Q: The target is a bacterial DUF433 domain-containing protein, with this sequence: MARRIVVDPTVHFGQPCIEGTRIPVYAVLELVQAGIPFSEIVQDYYPELSVEDVSKCVEYAVQVIKAEQMSVPVAPSPVPRSGGAARGRAGWSSGFPR

The starting design is a 92-residue minibinder: SVREVIEESLRRMAEIMIENGIDPEEMEELMAKIRAYLENLAAAQPTPGAEASVLKEVNELFRRQGGSREDAREVIRLIIEATDYVVEWLAQ

Structure prediction before any mutation:
Amino acid sequence: MARRIVVDPTVHFGQPCIEGTRIPVYAVLELVQAGIPFSEIVQDYYPELSVEDVSKCVEYAVQVIKAEQMSVPVAPSPVPRSGGAARGRAGWSSGFPR
Amino acid sequence: SVREVIEESLRRMAEIMIENGIDPEEMEELMAKIRAYLENLAAAQPTPGAEASVLKEVNELFRRQGGSREDAREVIRLIIEATDYVVEWLAQ
């Protein structure tokens, strides 16, 4: 079951975090932006998360962007999913910026 | 103290990097970045993206220099544990 994104002023400076953790959404999103597959984010970075939790971080970012464009809607580009351009990411794969 | 936790975490990370044959100069550069991240966090002045940046650099360095994937994950676990400690300490 995917966890919520929560904002608690006593946790991580009030940054959006995955419920029940101190893991900030923006840290997960930075890994996604770097082209790291969701499964690898879980396996090699945040093993207490699920792939669904990573997906929730992306959804949160999409909702934030939508909220900012309420007066003049512009369809922002979604954050790329790990599988979209990242072939061969099992184990130590190529394709990350160096 | 928070300083003691940071120093112990860094010491354990260095031991793992040395065991993996990580180049001493690159190890010191990465250790300095990890220290700066944790110290800025403890000062309640985190740099956006710094957590992900240091975690990525660990995996990249271990992969580039033939270090074990398991030990890279252990260094990352130590960074996250120190982060959690600092965040909890700040919430007092």

How does it sit on the target?

A: All structures and binding outcomes here are computed predictions, not measurements. The binder mainly uses its third and fourth helices. On helix 3, Ala52 and Lys56 lie around the target's Leu31, while Leu55 rests on the target's Tyr45 and Tyr46. Helix 4 runs from Arg69 and Arg73, which form salt bridges with the target's Asp44, to Val87, which touches the target's His12. The binder's Leu41, Ala44, Pro46 and Leu90 gather around Phe13 in a target loop.

Each variant is compared with the parent sequence, meaning the best design up to that point.

Q: What does tryptophan in place of Glu51 do on the binder's helix 3?

A: It ranks about the same, so the parent sequence stays. Glutamate hydrogen-bonds to the target's Tyr46, whereas tryptophan lies against the target's Ala27, Glu30 and Leu31. The binder shifts, gaining hydrogen bonds elsewhere while its Leu41 and Pro46 leave the target's Phe13. The gains and losses may cancel.

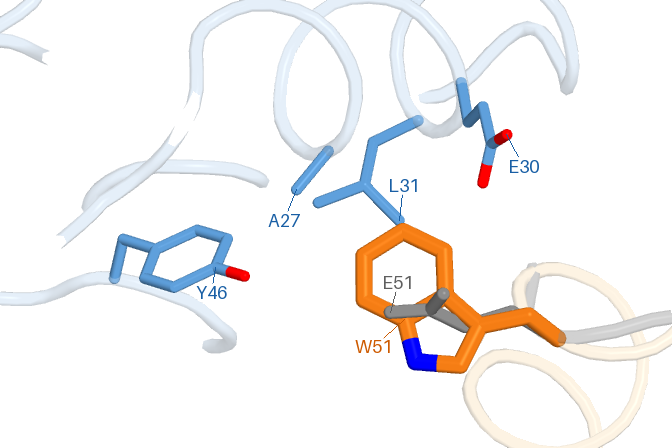
Tryptophan (orange) in place of Glu51 (gray), with the target's Ala27, Glu30, Leu31 and Tyr46 in blue and the parent laid onto the new pose. Only one of the repeated predictions is pictured each time, with dashes for its possible hydrogen bonds; a bond that most other predictions lack is treated as absent in the text.

Q: And aspartate in place of the neighboring Ala52?

A: That is computed to be strongly unfavorable. Alanine's methyl group fits against the target's Glu30 and Leu31, and with aspartate the binder has no reliable predicted placement. A negative charge probably sits poorly between a glutamate and a nonpolar leucine.

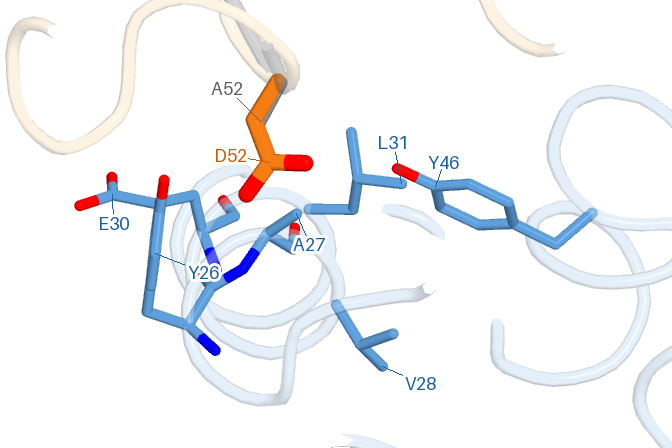
Aspartate in place of Ala52, laid onto the parent's pose near the target's Ala27, Glu30 and Leu31.

Q: What about phenylalanine in place of Ala52?

A: It also ranks far worse, again without a dependable binding arrangement. Phenylalanine is uncharged, so charge cannot explain both results. Both replacements are larger than alanine, which suggests there is little room beside the target's Glu30 and Leu31.

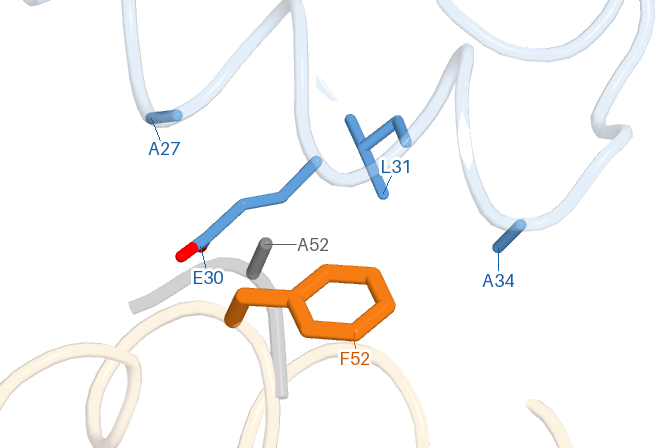
Phenylalanine in place of Ala52, with the target's Ala27, Glu30, Leu31 and Ala34.

Q: How does isoleucine in place of Pro46 fare, in the binder's loop before helix 3?

A: The modelled interaction is essentially unchanged, and proline stays. Isoleucine leans on the target's Phe13 as proline does, so either nonpolar side chain seems able to cover that ring.

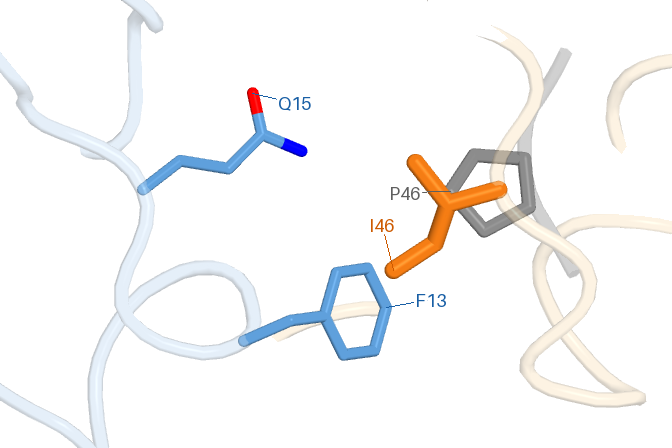
Isoleucine in place of Pro46, beside the target's Phe13 and Gln15.

Q: What happens with valine in place of Leu55, on helix 3?

A: The modelled interaction gets much weaker. Leucine reaches the target's Tyr45 and Tyr46, while the valine variant cannot be placed with confidence. Valine is a carbon shorter and branches next to the backbone, so it may fail to span the two rings.

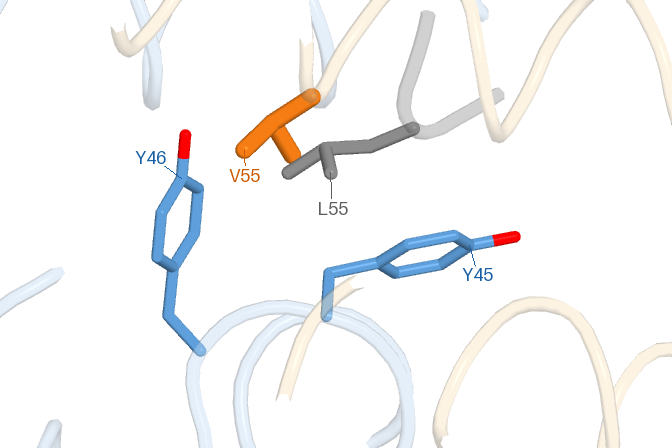
Valine in place of Leu55, with the target's Tyr45 and Tyr46.

Q: Back in the loop, what about glutamine in place of Pro46?

A: It ranks level with the parent sequence and is not kept. Glutamine gives up proline's contact with the target's Phe13 and only grazes the target's Gln15. Meanwhile the binder's Asn59 and Arg73 gain hydrogen bonds to the target backbone, which may compensate.

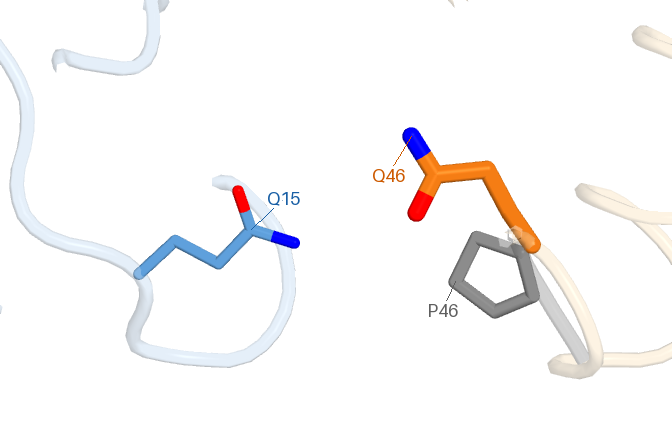
Glutamine in place of Pro46 near the target's Gln15, with the parent laid onto the new pose.

Q: What does glutamate in place of Leu55 do?

A: This substitution is computed to be highly unfavorable, and no trustworthy pose emerges. It puts a carboxylate where leucine covers the target's Tyr45 and Tyr46, and shielding that charge from water is likely to be costly.

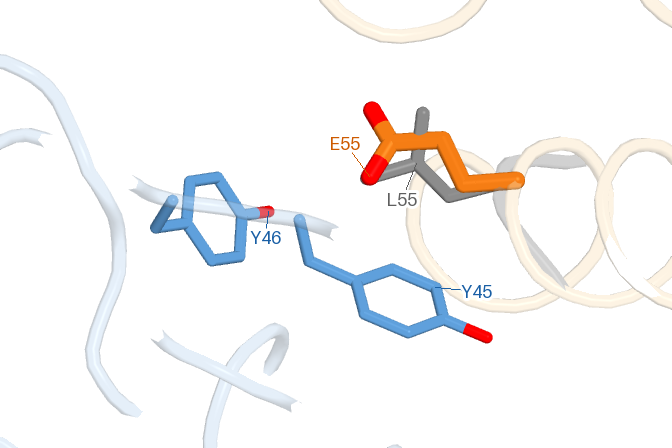
Glutamate in place of Leu55, laid onto the parent's pose beside the target's Tyr45 and Tyr46.

Q: And phenylalanine in place of Lys56, on the same helix?

A: The ranking hardly moves, so lysine remains. Its long chain lies across the target's Leu31, Ala34 and Ile36. Phenylalanine keeps only the Ile36 contact, in a shifted pose, so the exact packing here appears to matter little.

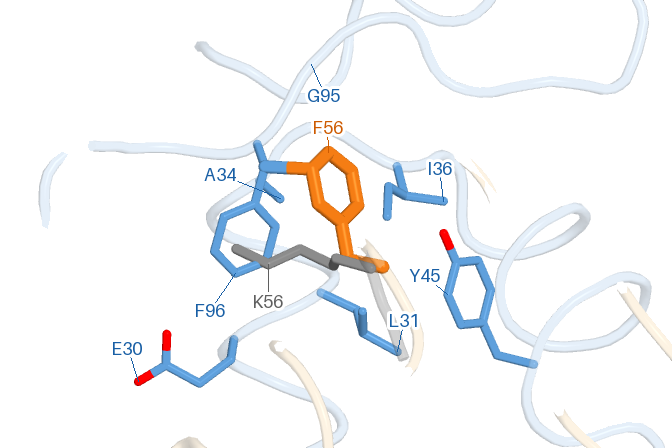
Phenylalanine in place of Lys56, with target residues including Leu31, Ala34 and Ile36.

Q: On helix 4, how does leucine in place of Val87 fare?

A: It ranks far better, and this variant becomes the parent sequence. Valine touches only the target's His12, whereas leucine also reaches the target's Phe13 and Arg22. The longer side chain probably fills the space among these loop residues, which seems to outweigh the lost packing of the binder's Glu88 against that arginine.

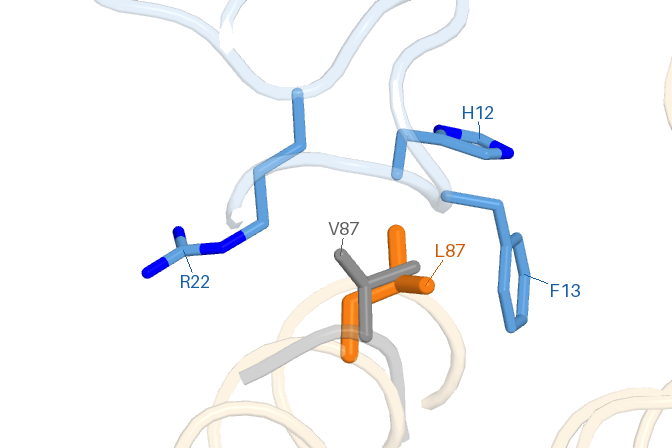
Leucine in place of Val87, among the target's His12, Phe13 and Arg22.

Q: What about histidine in place of Arg69, at the other end of that helix?

A: The modelled interaction gets weaker. Arginine's salt bridge to the target's Asp44 becomes a hydrogen bond from the shorter, mostly neutral histidine. That alone does not tell us whether the cost lies in the missing charge or in the fit of the ring.

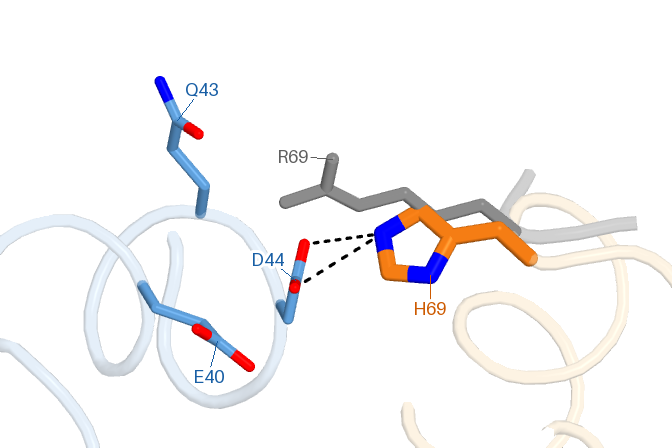
Histidine in place of Arg69, with the target's Glu40, Gln43 and Asp44.

Q: What does serine in place of Gly49 do, in the loop leading to helix 3?

A: It is computed to be neutral and is not carried forward. Glycine just brushes the target's Tyr26 and Glu30, and serine adds a hydrogen bond to that glutamate. The bond may do little more than replace one with water.

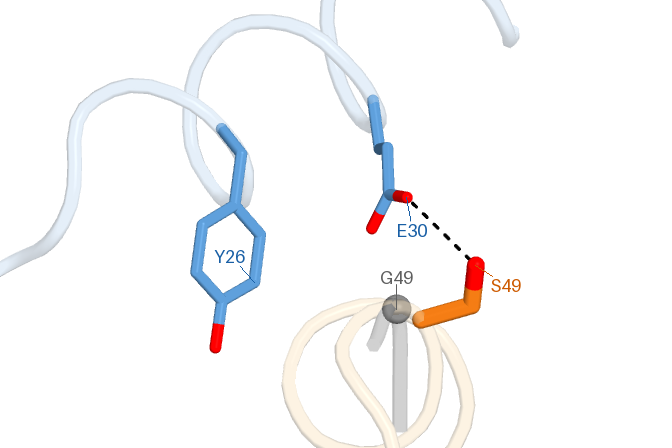
Serine in place of Gly49, near the target's Tyr26 and Glu30.

Q: And leucine in place of Lys56?

A: The variant ranks about the same, leaving lysine in the parent sequence. Leucine keeps lysine's contacts with the target's Leu31, Ala34 and Ile36 and adds the target's Tyr45. As with phenylalanine, a more hydrophobic side chain here brings no predicted benefit.

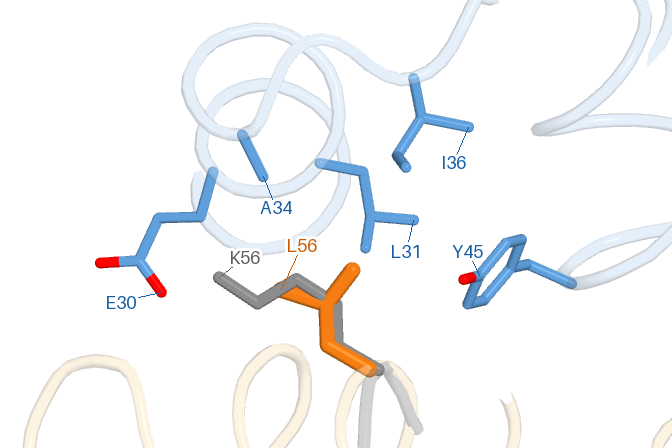
Leucine in place of Lys56, with the target's Leu31, Ala34, Ile36 and Tyr45.

Q: What happens with glutamate in place of Arg73, on helix 4?

A: It ranks far worse. Arginine forms a salt bridge with the target's Asp44, and with the charge reversed the binder finds no convincing position. Repulsion between the two carboxylates is a likely cause.

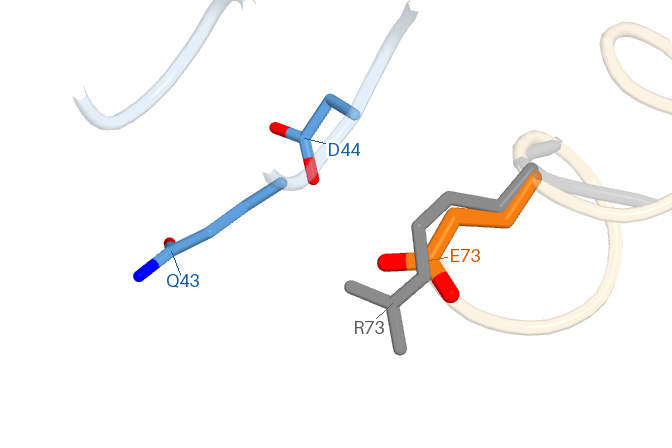
Glutamate in place of Arg73, laid onto the parent's pose by the target's Gln43 and Asp44.

Q: How about asparagine in place of Ile80, midway along helix 4?

A: This is computed to be favorable, and Asn80 joins Leu87 in the parent sequence. Like isoleucine, asparagine rests against the target's Tyr46, but its amide also hydrogen-bonds to the backbone of the target's Tyr45. That bond plausibly explains the gain, perhaps helped by new contact between the binder's Glu51 and the target's Ala27. The gain comes even though the binder's Asp84 now lies near a like charge, the target's Glu48.

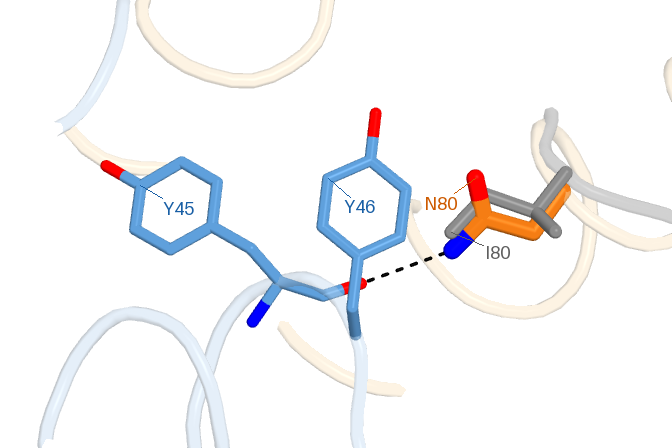
Asparagine in place of Ile80, beside the target's Tyr45 and Tyr46.

Q: On helix 2, what does arginine in place of Leu41 do?

A: The modelled interaction becomes far weaker. Leucine sits against the target's Phe13, while arginine hydrogen-bonds to the target's Tyr26 instead. The binder's Pro46 also leaves that phenylalanine, and its Leu55 loses the target's Tyr46. New contacts along helix 4 apparently cannot make up for the lost aromatic packing.

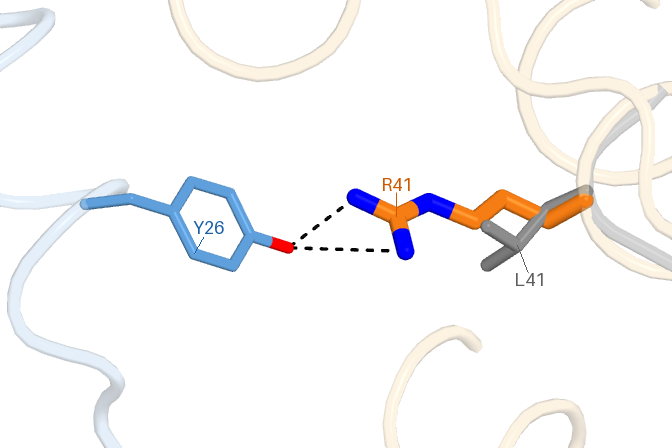
Arginine in place of Leu41 near the target's Tyr26, with the parent laid onto the new pose.

Q: With Asn80 and Leu87 present, how does valine in place of Leu55 fare?

A: Again it ranks far worse, though this time there is a pose to examine. Valine touches the target's Tyr45 but misses Tyr46, supporting the idea that it is too short. Nearby, the binder's Ala52 loses the target's Leu31, and its Asn59 loses a hydrogen bond to the backbone of the target's Asp44.

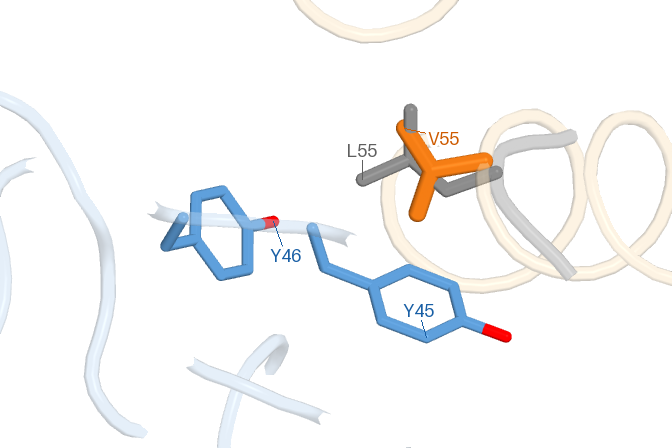
Valine in place of Leu55, shown with the target's Tyr45 and Tyr46.

Q: What about serine in place of Arg69?

A: The modelled interaction holds about steady, and arginine is retained. Serine makes no lasting contact with the target, but the binder's Arg63 takes up a salt bridge to the target's Asp44. Arg69's own bridge therefore looks dispensable when a neighbor stands in. No such replacement appears with histidine, which may explain the difference.

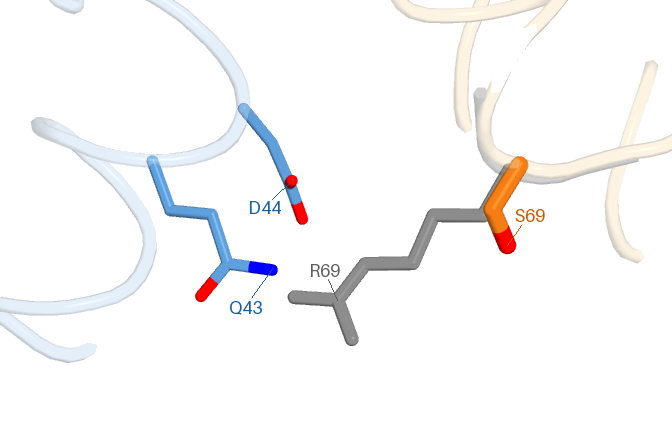
Serine in place of Arg69, with the target's Gln43 and Asp44.

Q: And isoleucine in place of Leu55?

A: It is computed to be unfavorable. Isoleucine still touches the target's Tyr45 and Tyr46, but the binder's Asn59 loses its bond to the backbone of the target's Asp44, as it does with valine. Both replacements branch close to the backbone, which may disturb how helix 3 seats.

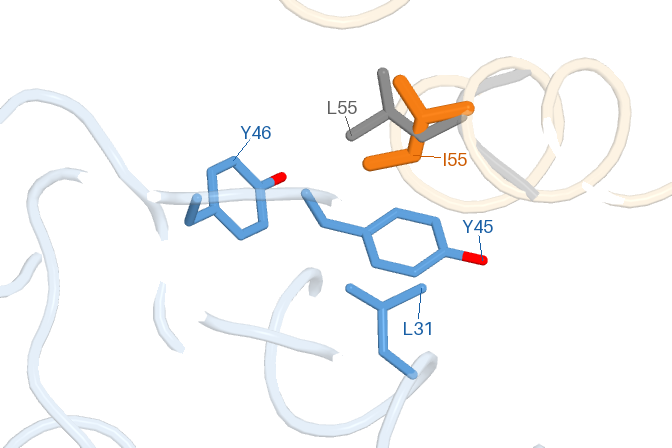
Isoleucine in place of Leu55, with the target's Leu31, Tyr45 and Tyr46.

Q: Which design ranks best overall?

A: The one with leucine in place of Val87 and asparagine in place of Ile80. It ranks far better than the start, and its interface is predicted with confidence.

Its sequence is: SVREVIEESLRRMAEIMIENGIDPEEMEELMAKIRAYLENLAAAQPTPGAEASVLKEVNELFRRQGGSREDAREVIRLINEATDYVLEWLAQ

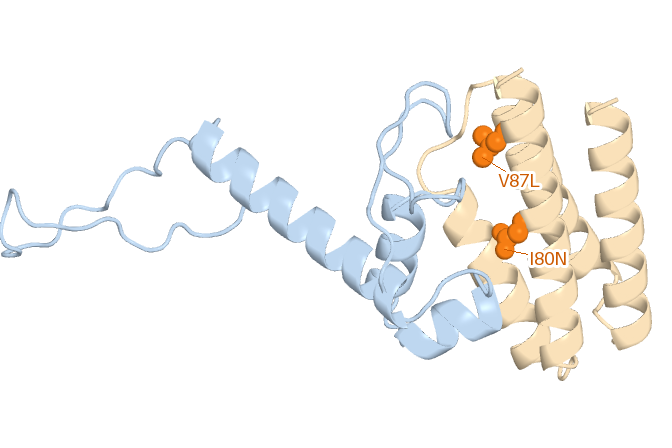
The whole complex, with the target pale blue, the binder pale orange and the binder's Asn80 and Leu87 side chains as orange spheres.

Q: What does this target want from a binder?

A: The predictions favor closely fitted side chains on two aromatic patches. At the target's Tyr45 and Tyr46, they favor leucine at binder position 55 and asparagine at 80, which combines packing with a backbone hydrogen bond. Around the target's His12 and Phe13, they favor leucines at binder positions 41 and 87. They also favor a small residue, alanine, at binder position 52, and a positive arginine at 73 facing the target's Asp44.

On the binder, the predictions argue against larger side chains at 52, valine or isoleucine at 55, acids at 52, 55 or 73, arginine at 41 and histidine at 69. Positions 46, 49, 51 and 56 tolerate the substitutions tried, but new contacts there bring no predicted gain.